A surface that combines an exposed strand edge, the end of a helix and a scattering of aromatic side chains sets an antibody a mixed chemical problem: its loops must cover greasy groups without stranding polar ones. Such a site lies on the His-Xaa-Ser system protein HxsD from Chitinophagaceae, of which this sequence may be a single domain. All structures and outcomes here were computed, and none was tested by experiment.

The target: MDTDFEITLQYKGTELLLQAHYVSTGYSYKINVEINGRIISFEPDEERNFRALLNEEDLAARDSIDKKLVEAIALQLVELFR

The starting antibody Fv: VH: QVQLVQSGAEVKKPGSSVKVSCKASGGSISKFQISWVRQAPGQGLEWMGWIILIYDRTNYAQKFQGRVIITADESSNTAYMELNSLKSEDTAVYYCAKGPFNFGPPDDYDDDDDEDIWGQGTMVTVSS VL: DIVLTQTPLSLPVSLGDQASISCRSSQSHQPVRFKNNYHWYLQKPGQSPKLLIYKVSNRASGVPDRFSGSGSGTDFTLKISRVEAEDLGVYFCSQPLFFYIGTFGAGTKLELK

Numbering runs sequentially along each chain, and antibody residues are marked heavy or light. Each mutant was compared with the reference, the best design up to that point.

The first mutant was heavy p.Tyr55Phe/light p.Arg33Ser. Heavy Tyr55 had packed against target Tyr27, Ser28 and Tyr29 and hydrogen-bonded to the Ser28 backbone, while light Arg33 held target Glu6 by a salt bridge and a backbone hydrogen bond. The predicted interaction was weakened. No dependable pose emerged, and since both replacements removed polar groups, neither could be singled out.

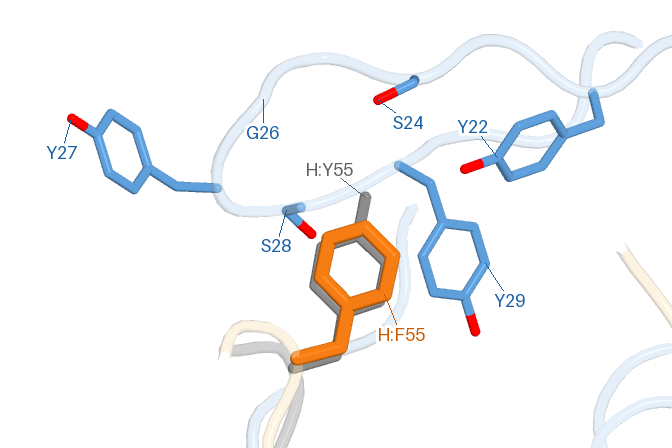
Heavy p.Tyr55Phe overlaid on the earlier pose near target Tyr27, Ser28 and Tyr29, with the old side chain gray, the new one orange and target residues blue. Dashes in these pictures mark polar contacts in a single prediction; the text follows the consensus of the predictions, so the two can differ.

Heavy p.Tyr55Phe/p.Phe101Ile paired the same hydroxyl removal with a change at heavy Phe101, which had no consistent target contact. Predicted affinity sank below the reference. Again the complex could not be modelled reliably, so contacts offered no explanation.

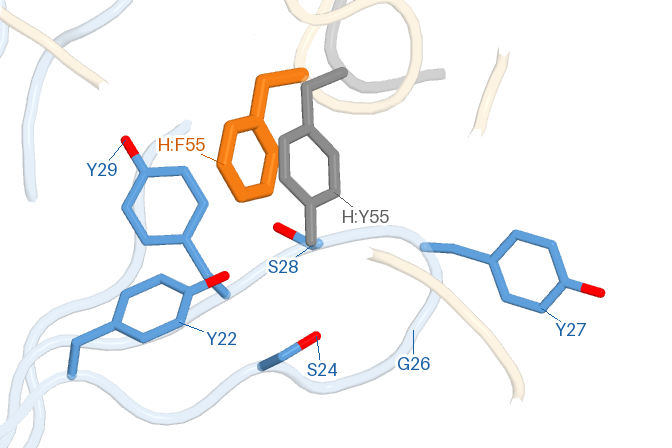
Heavy p.Tyr55Phe superposed on the earlier pose beside target Tyr22, Ser28 and Tyr29.

In heavy p.Phe103Met/light p.Asn37Gly, the phenylalanine had rested on target Tyr22 and the asparagine had grazed target Met1 and Asp2. With these replacements, the modelled grip held about steady. Methionine still covered Tyr22 and glycine made no lasting contact, suggesting that a flexible hydrophobe could stand in for the ring. Neither was retained.

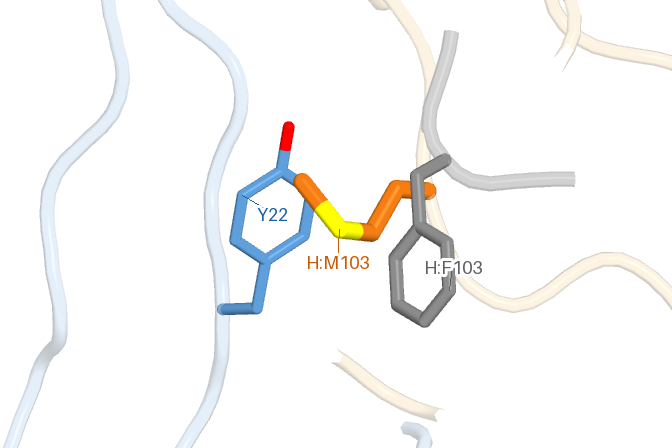
Heavy p.Phe103Met at target Tyr22, with the old binder overlaid on the new pose.

Light p.Leu97Gln/p.Tyr100Arg altered a leucine that made no regular contact and a tyrosine that lay on target Leu80 and hydrogen-bonded to the backbone of target Glu79 and Leu80. The predicted interaction was strengthened, and this became the reference. Light Arg100 kept the bond to Leu80 and packed against target Phe81, while light Gln97 stayed out of contact. Arginine plausibly suited the spot because helix ends expose carbonyls that welcome a positive donor, although its contribution was not isolated.

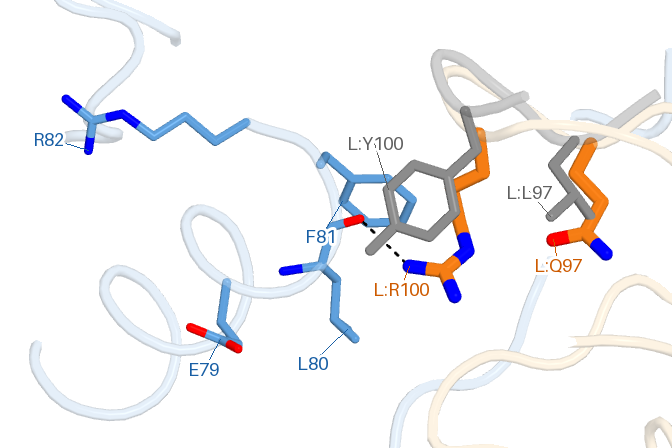
Light p.Leu97Gln/p.Tyr100Arg with target Glu79, Leu80, Phe81 and Arg82.

Heavy p.Gln33Ile/light p.Arg100Phe replaced a glutamine that skimmed target Met1 and the arginine bonded to target Leu80. Predicted affinity fell far below the reference. No trustworthy pose remained. Unlike tyrosine and arginine, phenylalanine cannot donate a side-chain hydrogen bond, a possible cause, though the isoleucine may also have mattered.

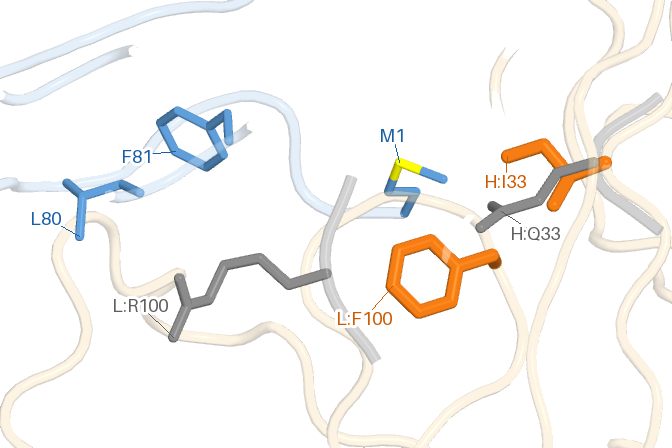
Light p.Arg100Phe and heavy p.Gln33Ile laid over the earlier pose, with target Met1, Leu80 and Phe81.

Light p.Val32Ile/p.Phe98Leu reshaped two hydrophobes. The valine had touched target Phe5, Leu80 and Phe81, and the phenylalanine target Met1, Phe5, Tyr22, Tyr29 and Phe81. With this pair, the hold was predicted to tighten, and the mutant became the reference. Isoleucine kept valine's partners, and leucine kept Met1, Phe5 and Tyr22. Heavy Pro100 now reached Met1 and light Phe99 reached Tyr22, so the smaller leucine may have let neighboring residues settle closer.

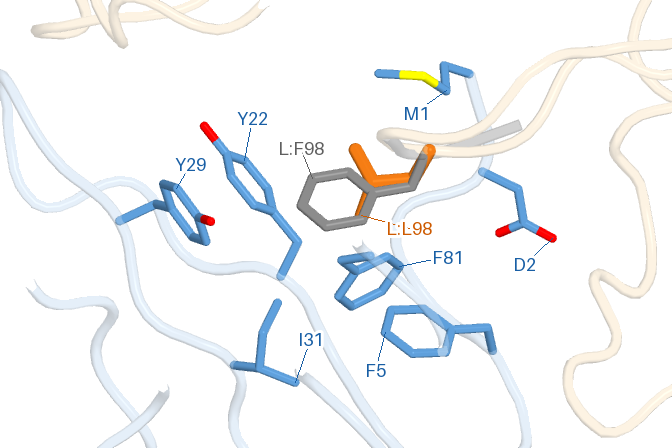
Light p.Phe98Leu among target Met1, Phe5, Tyr22, Tyr29 and Phe81.

In heavy p.Arg57Lys/p.Asp107Gly, the arginine had hydrogen-bonded to target Tyr29 and the target Phe81 backbone while sitting near the like charge of target Arg48. The aspartate had no stable partner. The predicted interaction was preserved, leaving the reference unchanged. Lysine kept only the Phe81 bond, so relief from repulsion may have offset the lost bond to Tyr29.

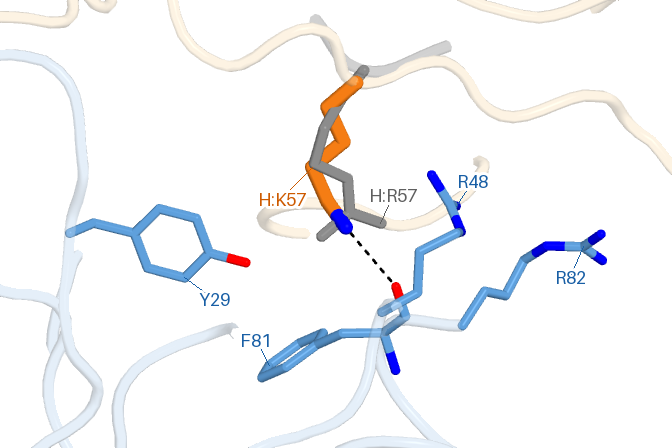
Heavy p.Arg57Lys with target Tyr29, Arg48 and Phe81.

Heavy p.Asp114Tyr/light p.Leu98Phe changed a noncontacting aspartate and the leucine lying on target Met1, Phe5 and Tyr22. Predicted affinity dropped below the reference. The restored ring touched Tyr22 and target Phe81 but missed Met1 and Phe5, and the new tyrosine only brushed Met1. This supported the idea that leucine fitted better, without proving it.

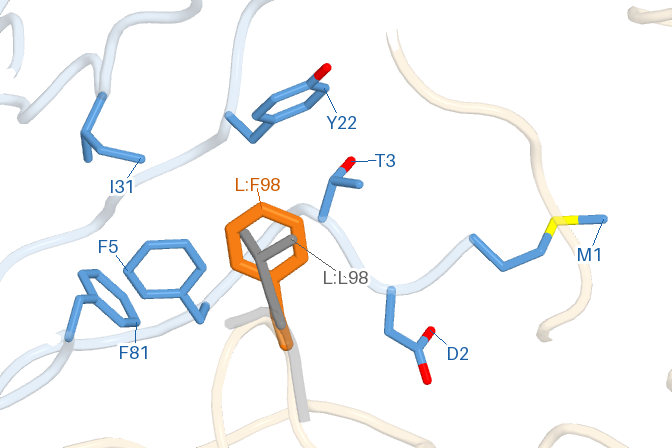
Light p.Leu98Phe near target Met1, Phe5, Tyr22 and Phe81.

Light p.Phe34Met/p.Leu98Lys replaced that same leucine and a phenylalanine resting on target Asp2 and Phe5. With both present, the modelled hold loosened greatly. The pose shifted, methionine kept only Phe5, and lysine scarcely reached target Tyr22 and Phe81. A charge was probably ill suited to these nonpolar surroundings, though the missing ring could have contributed.

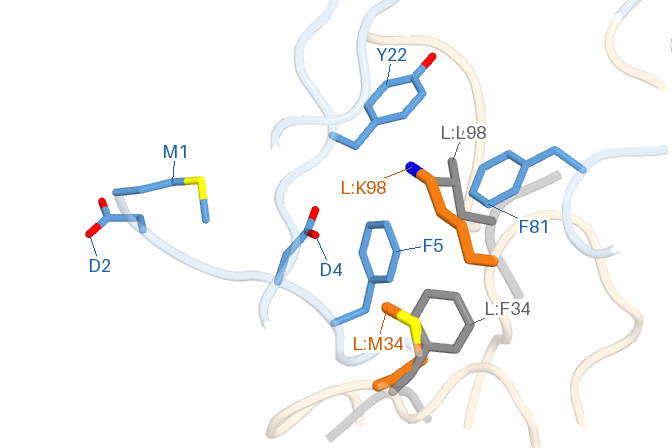
Light p.Phe34Met/p.Leu98Lys with target Met1, Asp2, Phe5 and Tyr22.

Heavy p.Asn59Trp/light p.Leu98Trp put tryptophans in place of an asparagine without regular contacts and the leucine on target Met1, Phe5 and Tyr22. The predicted interaction was severely weakened. Light Trp98 lay against target Tyr22, Tyr29 and Phe81 in a displaced pose, and heavy Trp59 grazed target Arg82. Heavy Pro100 lost Met1 and heavy Phe101 lost Tyr22, as might be expected if added bulk pushed the loops aside.

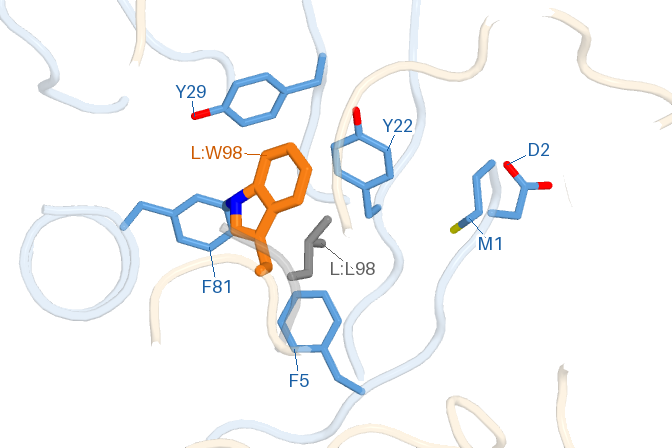
Light p.Leu98Trp amid target Met1, Phe5, Tyr22, Tyr29 and Phe81.

In heavy p.Pro105Ile/light p.Ile32Pro, the proline had sat on target Gly26 and Tyr27, and the isoleucine on target Phe5, Leu80 and Phe81. Predicted affinity sank far below the reference. No reliable pose was found. Adding or removing proline changes backbone freedom, so either loop could have been distorted, including the light-chain stretch that paired with the target strand.

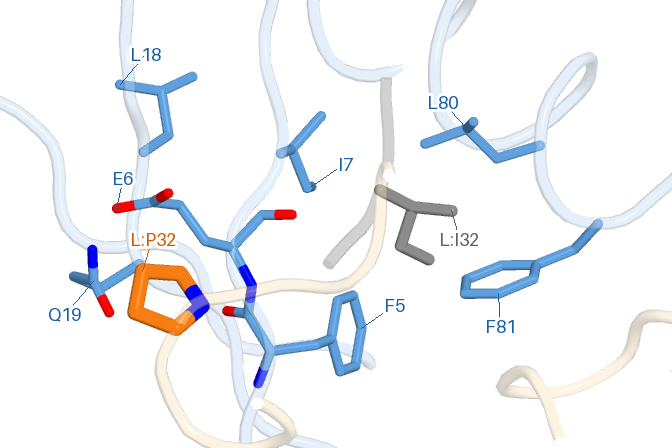
Light p.Ile32Pro overlaid on the earlier pose by target Phe5, Glu6, Leu80 and Phe81.

Heavy p.Asn59Trp/light p.Leu98Gly returned to the noncontacting asparagine and the leucine on target Met1, Phe5 and Tyr22. With these replacements, the hold was predicted to slacken sharply. Glycine had no consistent contact, and heavy Pro100 and Phe101 again lost Met1 and Tyr22. An unfilled hollow was a likely cause, but heavy Trp59, just reaching target Phe81 and Arg82, was shared with the double-tryptophan mutant and could have harmed both.

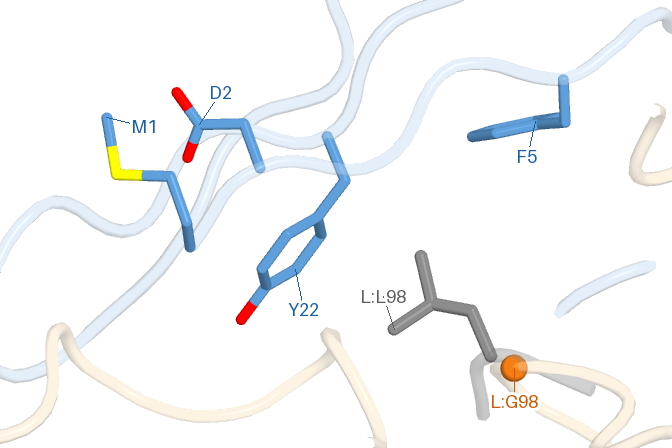
Light p.Leu98Gly with target Met1, Asp2, Phe5 and Tyr22.

Heavy p.Pro105Tyr/light p.Ile32Val revisited the proline on target Gly26 and Tyr27 and the isoleucine on target Phe5, Leu80 and Phe81. The predicted interaction was weakened. Valine retained those partners, whereas tyrosine kept only Gly26. Looser filling by the smaller valine, or loss of proline's rigidity, might have been responsible.

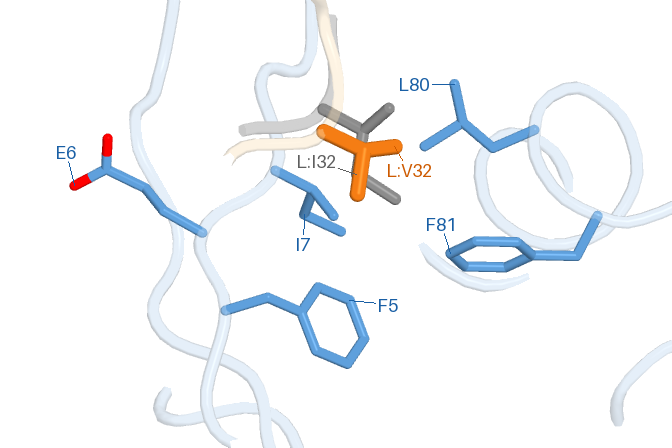
Light p.Ile32Val beside target Phe5, Leu80 and Phe81.

In heavy p.Tyr55Phe/light p.Arg33Lys, the tyrosine had packed along target Tyr27 to Tyr29 and hydrogen-bonded to target Tyr22 and Ser28, while the arginine had paired with target Glu6. Predicted affinity stayed about level with the reference, which was kept. Phenylalanine preserved the packing without the hydrogen bonds, and lysine preserved the salt bridge and backbone bond. The hydroxyl thus appeared dispensable here, hinting that the earlier losses with heavy Phe55 arose from its companion replacements or the different background.

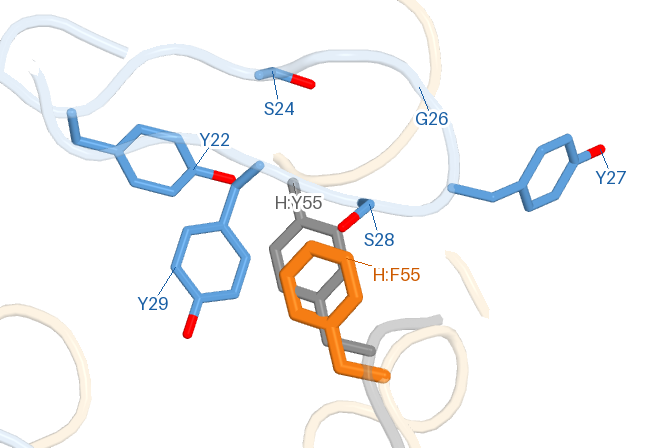
Heavy p.Tyr55Phe with target Tyr22, Tyr27, Ser28 and Tyr29.

Heavy p.Asn59Lys/light p.Gln30Gly changed the unengaged asparagine and a glutamine that brushed target Thr8. With this pair, the modelled grip remained much the same, and neither replacement was adopted. Lysine gained a hydrogen bond to the target Arg82 backbone, and glycine still skimmed Thr8. A bond at the rim may have earned little because water competes for it.

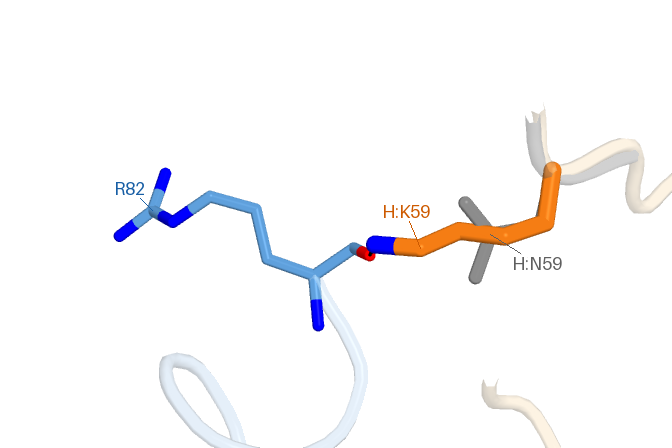
Heavy p.Asn59Lys next to target Arg82.

Heavy p.Arg57Lys/light p.Pro96Leu replaced the arginine that bonded to target Tyr29 and Phe81 near target Arg48, along with a proline lacking any steady partner. The predicted interaction was strengthened, making this the reference. Lysine again kept only the Phe81 backbone bond, while leucine packed onto target Met1. Because the lysine had earlier appeared in a neutral mutant, the new hydrophobic contact was the likelier source of the gain.

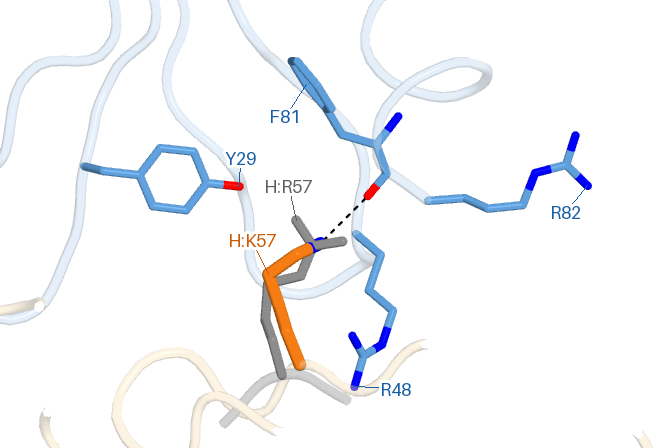
Heavy p.Arg57Lys alongside target Tyr29, Arg48, Phe81 and Arg82.

That mutant was the best overall, predicted to bind far better than the start and modelled with a confident interface. It carried heavy p.Arg57Lys and light p.Val32Ile/p.Pro96Leu/p.Leu97Gln/p.Phe98Leu/p.Tyr100Arg.

Its sequence: VH: QVQLVQSGAEVKKPGSSVKVSCKASGGSISKFQISWVRQAPGQGLEWMGWIILIYDKTNYAQKFQGRVIITADESSNTAYMELNSLKSEDTAVYYCAKGPFNFGPPDDYDDDDDEDIWGQGTMVTVSS VL: DIVLTQTPLSLPVSLGDQASISCRSSQSHQPIRFKNNYHWYLQKPGQSPKLLIYKVSNRASGVPDRFSGSGSGTDFTLKISRVEAEDLGVYFCSQLQLFRIGTFGAGTKLELK

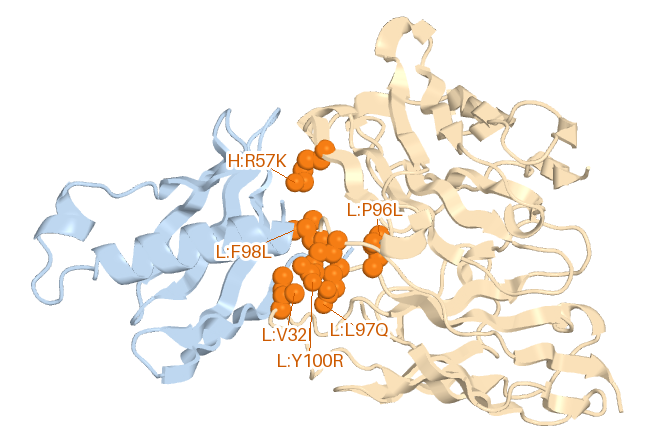
The final complex, with the target pale blue, the binder pale orange and side chains differing from the start as orange spheres.

The predictions favored well-fitted hydrophobes at the center of this site: leucines at light 96 and 98 against target Met1, isoleucine at light 32 against target Phe5, Leu80 and Phe81, and nonpolar cover for target Tyr22 from light Leu98 and Phe99 and heavy Phe101 and Phe103. Around that core they favored an aromatic ring at heavy 55 and proline at heavy 105 by target Tyr27, backbone pairing with target Glu6 and Thr8, a positive side chain at light 33, and positive donors at light 100 and heavy 57 for the backbone of target Leu80 and Phe81.

They disfavored designs with a bulky ring, a charge or glycine at light 98, proline at light 32, tryptophan at heavy 59, or no donor at light 100. Since replacements always came in pairs, each preference remains an inference.